Mutating a nanobody against a PqqD family protein

The target, a PqqD family protein from Knoellia sinensis: MMFRVPDSVAYDVIEADSDHGIGSQAGAAETVYLLSLPDGVPLVLSGMGAILWLLAAEGVTDVASAVASATGESVGSIEPLIRDYLESLVADGLLEHRPV

The starting binder, a nanobody numbered sequentially along its chain: QVQLQESGGGLVQAGGSLRLSCAASGRTFGTFYMGWFRQAPGKEREFVAAVNLRRGSTYNADSVKGRFTISRDNAKNTVSLQMNSLKPEDTAVYYCAAGDGFLKNYFDDAYWGQGTQVTVSS

All structures and effects on binding described here are computed predictions, plausible perhaps, but not measured.

Trial 1. Is D100E with D108N, in the binder's CDR3, harmful or helpful to the complex? Prediction: Very harmful. In the starting design, our first reference, binder Asp100 lies against target Leu45 and hydrogen-bonds to the Ser46 backbone. Binder Asp108 rests on target Gly47 and Met48, bonding to the latter's backbone. The variant has no reliable placement on the target, so we cannot tell whether the longer side chain or the lost charge is responsible.

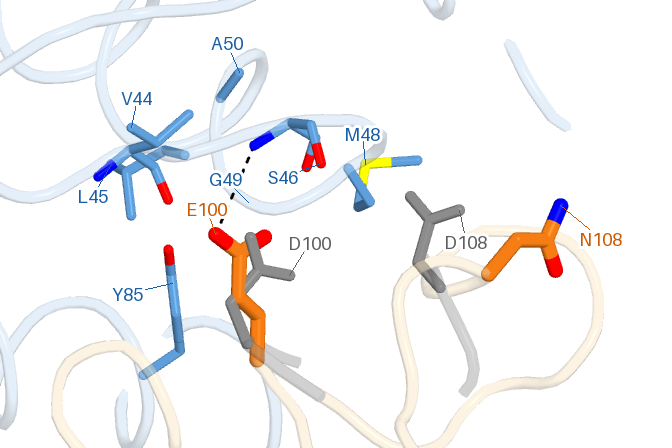
D100E and D108N near target Leu45, Ser46 and Met48, with old side chains gray, new ones orange and target residues blue. These views use one predicted model apiece and draw its polar contacts as dashes; the text counts only contacts that most of the models share.

Trial 2. Would you classify G30S with F32I, in CDR1, as affinity-enhancing, affinity-reducing or neutral? Prediction: Strongly affinity-reducing. Binder Phe32 sits against target Leu43 and the helix residues Tyr85, Ser88 and Leu89, whereas isoleucine keeps only Tyr85. Binder Arg54 also loses target Ser88, while position 30 only grazes the target before and after. The missing ring is a plausible cause, though the two mutations are not tested separately.

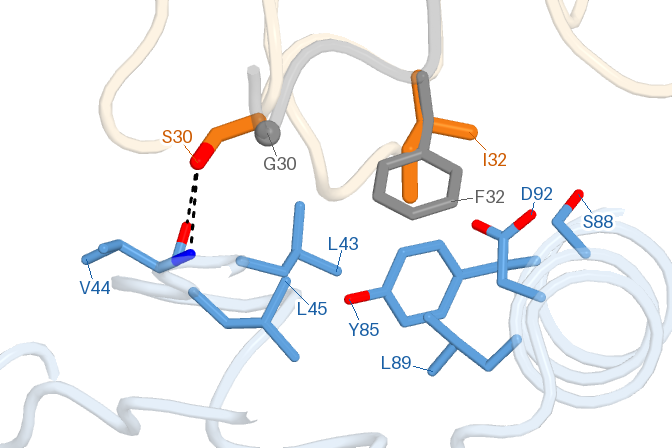
G30S and F32I with target Leu43, Tyr85, Ser88 and Leu89.

Trial 3. May I ask whether G101I with F102L, in CDR3, is bad news for binding? Prediction: No, it is good news. Binder Gly101 has no lasting contact, but isoleucine reaches a hydrophobic patch formed by target Met48, Leu52, Ile82 and Tyr85. Binder Leu102 merely brushes target Leu81, where phenylalanine made firmer contact. Binder Asp100 gains target Gly49 and Tyr85, and binder Asn105 gains target Glu73. Burying more nonpolar surface probably helps, but the credit belongs to the pair, which enters the reference.

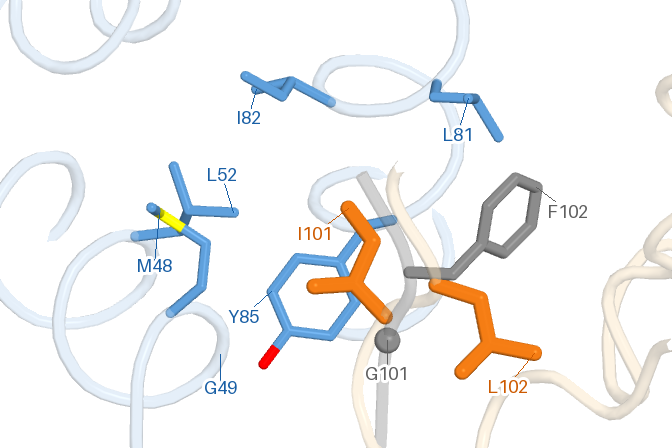
G101I and F102L with target Met48, Leu52, Leu81, Ile82 and Tyr85.

Trial 4. Which label fits F32L with Y33G, in CDR1: beneficial, detrimental or neutral? Prediction: Highly detrimental. Binder Leu32 keeps target Tyr85 but gives up Leu43, Ser88 and Leu89. Binder Tyr33 lies against target Leu81 and Tyr85 and hydrogen-bonds to their backbones and to Asp84, and glycine does none of this. Removing both rings likely leaves this target helix poorly covered.

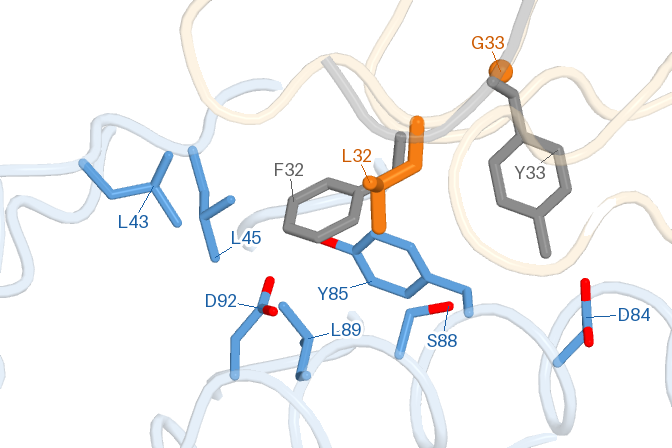
F32L and Y33G with target Leu43, Asp84, Tyr85 and Leu89.

Trial 5. Should we worry that N52D with R55L, in CDR2, might wreck binding? Prediction: Yes, binding is expected to worsen greatly. Binder Asn52 hydrogen-bonds to target Asp84 and Ser88, and binder Arg55 forms a salt bridge with that same aspartate. No dependable complex emerges for the variant. Adding a negative charge and removing a positive one beside an acidic helix could explain this, but there are no new contacts to check.

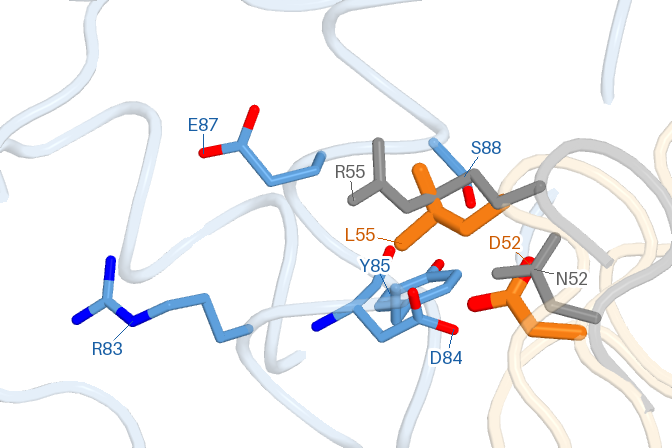
N52D and R55L overlaid on the reference's pose, with target Asp84, Glu87 and Ser88.

Trial 6. Does D100K, in CDR3, help or harm the complex? Prediction: It harms it badly. Binder Asp100 fits against target Leu45, Gly49 and Tyr85 and bonds to the Ser46 backbone. Lysine loses that bond and only skims the surface, and a new salt bridge from binder Lys104 to target Glu73 does not compensate. This single mutation suggests that the site suits a short hydrogen-bond acceptor much better than a long, positive side chain.

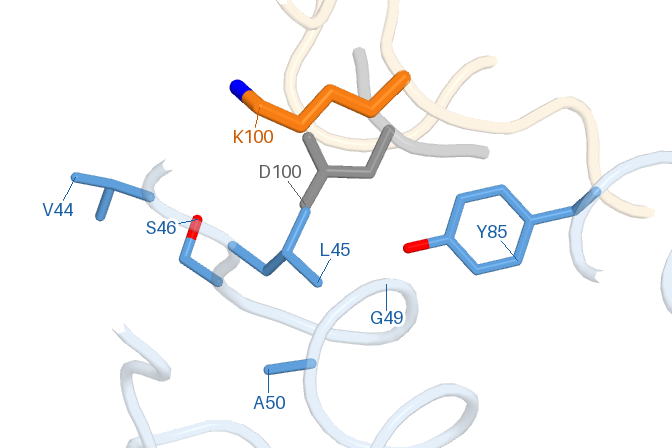
D100K with target Leu45, Ser46, Gly49 and Tyr85.

Trial 7. Is Y33G in CDR1 with L53W in CDR2 affinity-enhancing, affinity-reducing or neutral? Prediction: Sharply affinity-reducing. Glycine again removes binder Tyr33's contacts with target Leu81, Asp84 and Tyr85, and binder Tyr59 stops resting against that aspartate. Neither leucine nor tryptophan at binder position 53 holds a contact. The lost tyrosine is the natural suspect, although an indirect effect of the bulky tryptophan cannot be excluded.

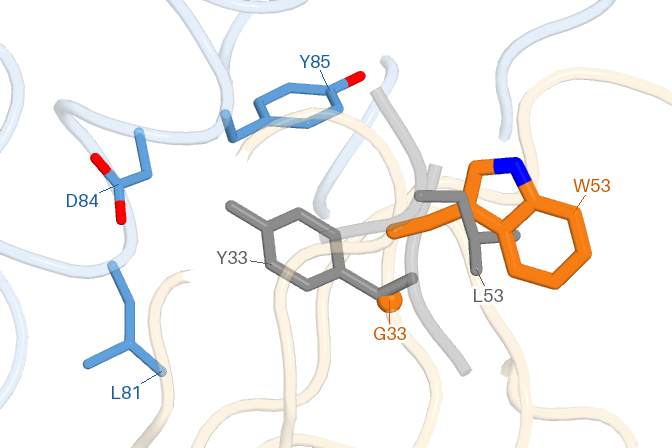
Y33G and L53W with target Leu81, Asp84 and Tyr85.

Trial 8. Is Y33K in CDR1 with N52R in CDR2 bad news for the binder? Prediction: Yes, very bad news. Binder Tyr33 and Asn52 both hydrogen-bond to target Asp84, so positive replacements might look attractive. Yet the variant cannot be placed on the target with any certainty. Perhaps long, flexible side chains cannot reproduce the original fit, however complementary their charge.

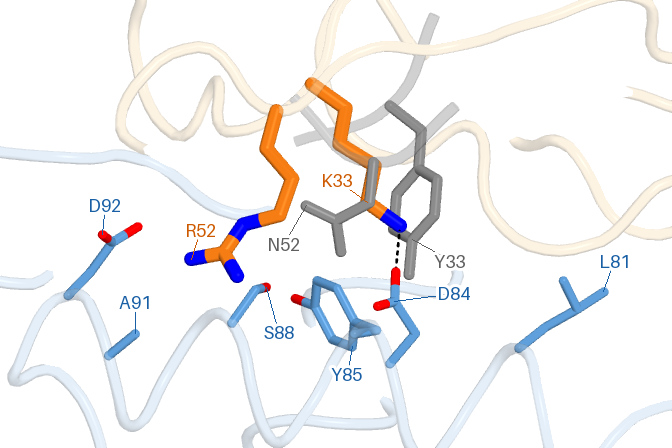
Y33K and N52R with target Leu81, Asp84, Tyr85 and Ser88.

Trial 9. Would you call F29S in CDR1 with K104P in CDR3 beneficial, detrimental or neutral? Prediction: Beneficial. Binder position 29 trades packing against target Val41 for glancing contact with Pro42 and Leu43. Binder Pro104, like the lysine, only grazes target Glu73, and it also brushes Leu81. The gains lie elsewhere: binder Asn105 hydrogen-bonds to target Glu73, and binder Tyr106 and Asp109 settle against target Thr71 and Gly47, respectively. Proline may steady the loop, but neither mutation is isolated. Both join the reference.

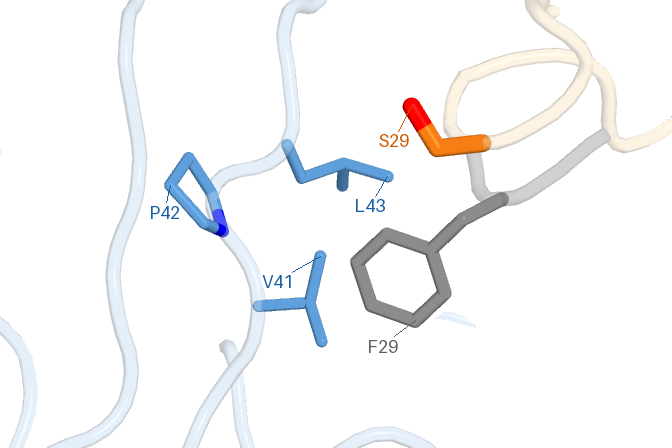
F29S with target Val41, Pro42 and Leu43.

Trial 10. Is there reason to fear that Y33R, in CDR1, spoils binding? Prediction: Yes, modelled binding falls steeply. Binder Arg33 forms a salt bridge with target Asp84 and keeps the bond to the Leu81 backbone, but loses tyrosine's contacts with target Tyr85. Binder Tyr59 also loses its hydrogen bond to target Asp84. A salt bridge apparently cannot replace the ring's fit against this helix.

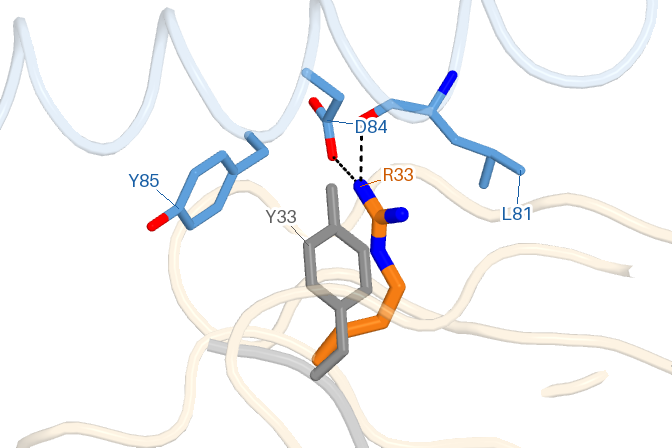
Y33R with target Leu81, Asp84 and Tyr85.

Trial 11. Is R55Y in CDR2 with I101L in CDR3 helpful or harmful? Prediction: Severely harmful. At binder position 55, tyrosine gains a hydrogen bond to target Asp92 but forfeits the salt bridge with Asp84. At binder position 101, leucine keeps target Leu52 and Tyr85 but misses Met48 and Ile82, although it differs from isoleucine only in branching. Either loss could matter.

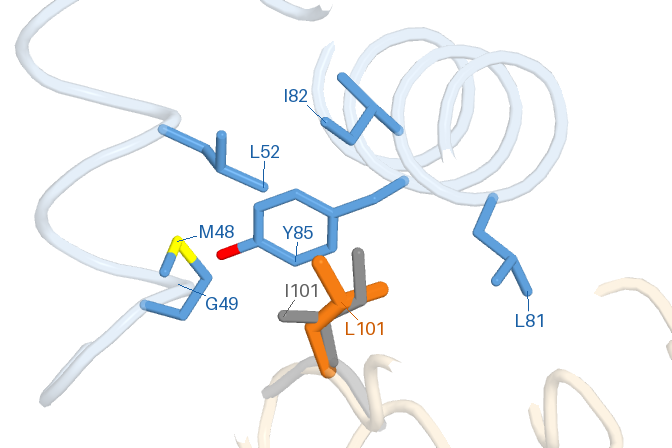
I101L with target Met48, Leu52, Ile82 and Tyr85.

Trial 12. How would you classify F32E, in CDR1: affinity-enhancing, affinity-reducing or neutral? Prediction: Affinity-reducing. Binder Glu32 stays against target Tyr85 and hydrogen-bonds to Ser88, but lets go of Leu43 and Leu89. Binder Tyr33 and Asn52 also lose their bonds to target Asp84. The cost probably comes from replacing a ring with a charge on a partly hydrophobic surface.

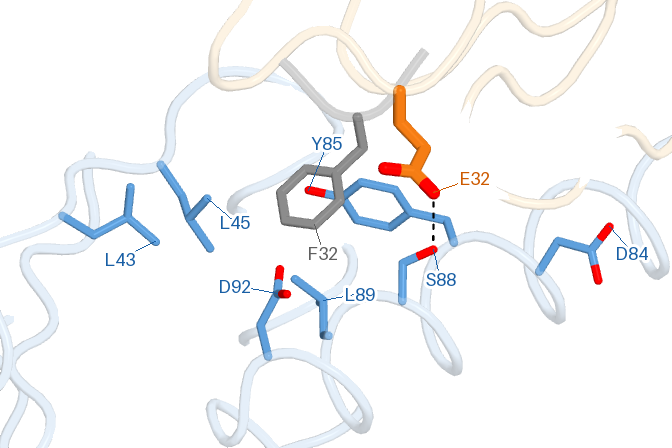
F32E with target Leu43, Tyr85, Ser88 and Leu89.

Trial 13. Does S29P in CDR1 with Y59I in CDR2 spell bad news for binding? Prediction: Yes, a large loss. Binder Pro29 drops serine's faint contacts with the target. Binder Ile59 lies against target Pro80, Leu81 and Asp84, but has no hydroxyl to bond with the aspartate as tyrosine does. Binder Tyr33 also loses its bond to the target Leu81 backbone. The missing hydroxyl, a CDR1 distorted by proline, or both may be responsible.

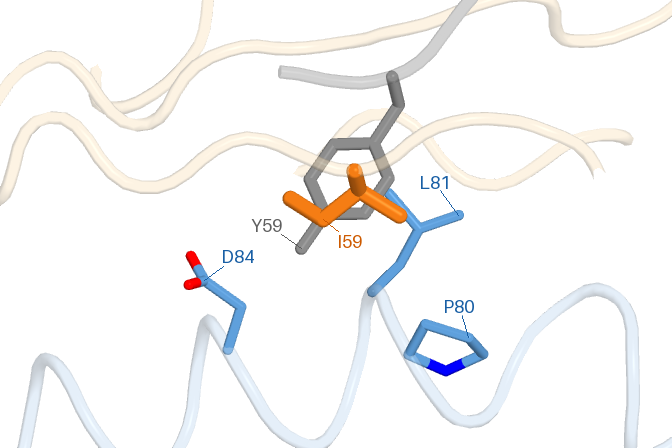
Y59I with target Pro80, Leu81 and Asp84.

Trial 14. Which is N52K in CDR2 with D109L in CDR3: beneficial, detrimental or neutral? Prediction: Strongly detrimental. In the reference, binder Asn52 hydrogen-bonds to target Asp84 and Ser88, while binder Asp109 sits on target Gly47 and bonds to the Met48 backbone. The variant yields no trustworthy bound arrangement, so it is only an inference that these small polar side chains are missed.

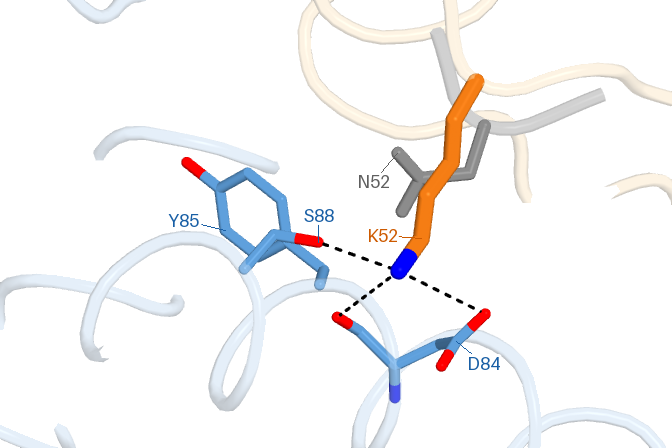
N52K with target Asp84, Tyr85 and Ser88.

Trial 15. Should we be concerned that Y106W, in CDR3, might ruin binding? Prediction: No, it seems to leave binding about the same. Either ring at binder position 106 covers target Met48 and Thr71. Tryptophan adds target Ala70, but the hydrogen bonds to target Glu73 from this residue's backbone and from binder Asn105 disappear. Gains and losses may cancel, and the reference keeps Tyr106.

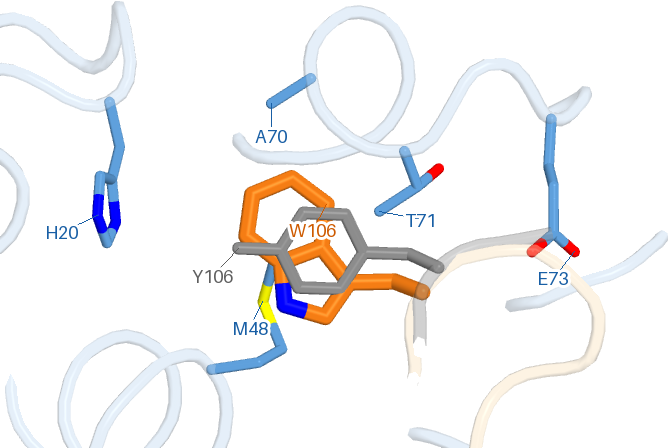
Y106W with target Met48, Ala70, Thr71 and Glu73.

Trial 16. Is F32Y, in CDR1, harmful or helpful to the complex? Prediction: Helpful. Binder Tyr32 keeps a ring against target Tyr85, Ser88 and Leu89, gives up Leu43, and gains packing and a hydrogen bond with Asp92. Binder Tyr33 and Ile101 both gain contact with target Leu81. Binder Tyr33 and Asn52 lose their bonds to target Asp84, just as with F32E, so that loss alone does not decide the outcome. Keeping the ring while adding a hydroxyl probably explains the gain, and Tyr32 enters the reference.

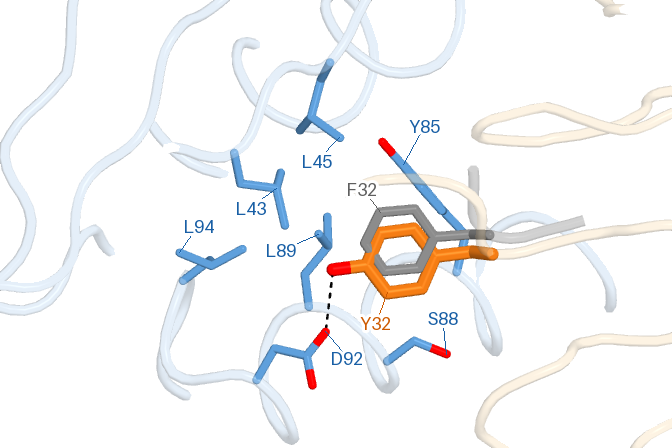
F32Y with target Tyr85, Ser88, Leu89 and Asp92.

Trial 17. Does Y32T in CDR1 with D100L in CDR3 count as affinity-enhancing, affinity-reducing or neutral? Prediction: Greatly affinity-reducing. Binder Thr32 scarcely reaches target Tyr85 and Ser88, and loses Leu89 and Asp92. Binder Leu100 still meets target Leu45 and Gly49, but loses Tyr85 and the bond to the Ser46 backbone. The bonds from binder Tyr33 and Asn52 to target Asp84 return, apparently too little to offset these losses.

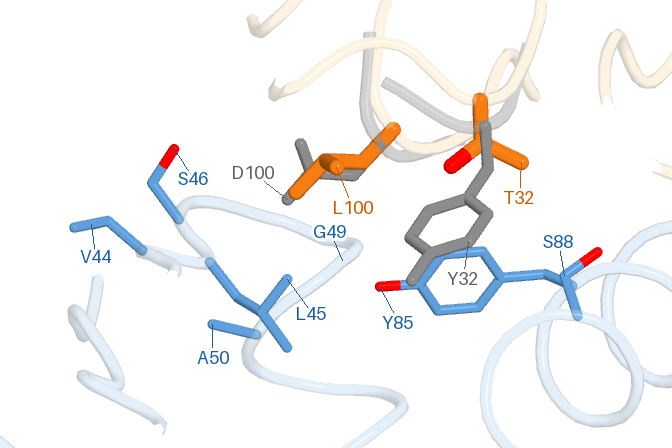
Y32T and D100L with target Leu45, Ser46, Gly49, Tyr85 and Ser88.

The best design overall is the reference from trial 16. It carries F29S, F32Y, G101I, F102L and K104P, and is predicted to bind far better than the starting design, with a confidently modelled interface.

Its sequence: QVQLQESGGGLVQAGGSLRLSCAASGRTSGTYYMGWFRQAPGKEREFVAAVNLRRGSTYNADSVKGRFTISRDNAKNTVSLQMNSLKPEDTAVYYCAAGDILLPNYFDDAYWGQGTQVTVSS

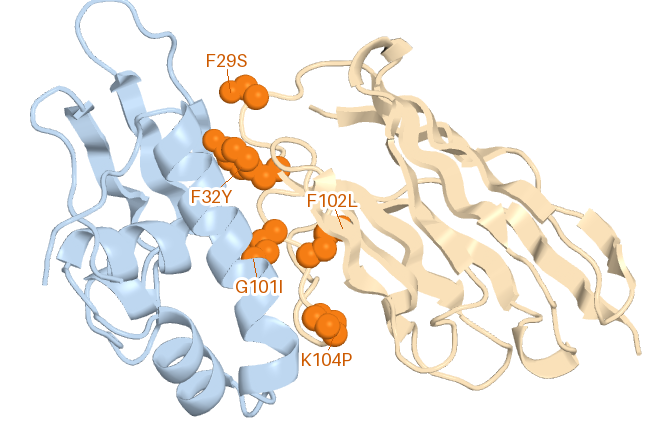
The whole final complex, with the target pale blue, the binder pale orange and side chains that differ from the start as orange spheres.

What, then, does this target want from a binder? Along the target helix from Pro80 to Asp92, the predictions favor aromatic rings at binder positions 32 and 33. Tyrosine is the best residue tried at both, and single mutations support each choice. CDR2 supplies polar partners for the same helix: binder Arg54 and Arg55 form salt bridges with target Asp92 and Asp84, binder Ser57 and Tyr59 bond to target Asp84, and binder Asn52 bonds to target Ser88.

In CDR3, the predictions favor aspartate at binder positions 100 and 109, bonding to the backbone of target Ser46 and Met48. They also favor isoleucine at binder position 101, against target Met48, Leu52, Leu81, Ile82 and Tyr85. Binder Leu103 adds hydrophobic contact, and position 106 accepts tyrosine or tryptophan. The preferences at binder positions 52, 55, 59, 101 and 109 rest on paired mutations, and positions 54, 57 and 103 are untested.

The predictions argue against removing the rings at binder positions 32 and 33, putting charges in their place, or swapping short hydrogen-bonding side chains for longer or greasier ones. Although the target helix is acidic, the modelled complexes favor a close fit over simply adding positive charge.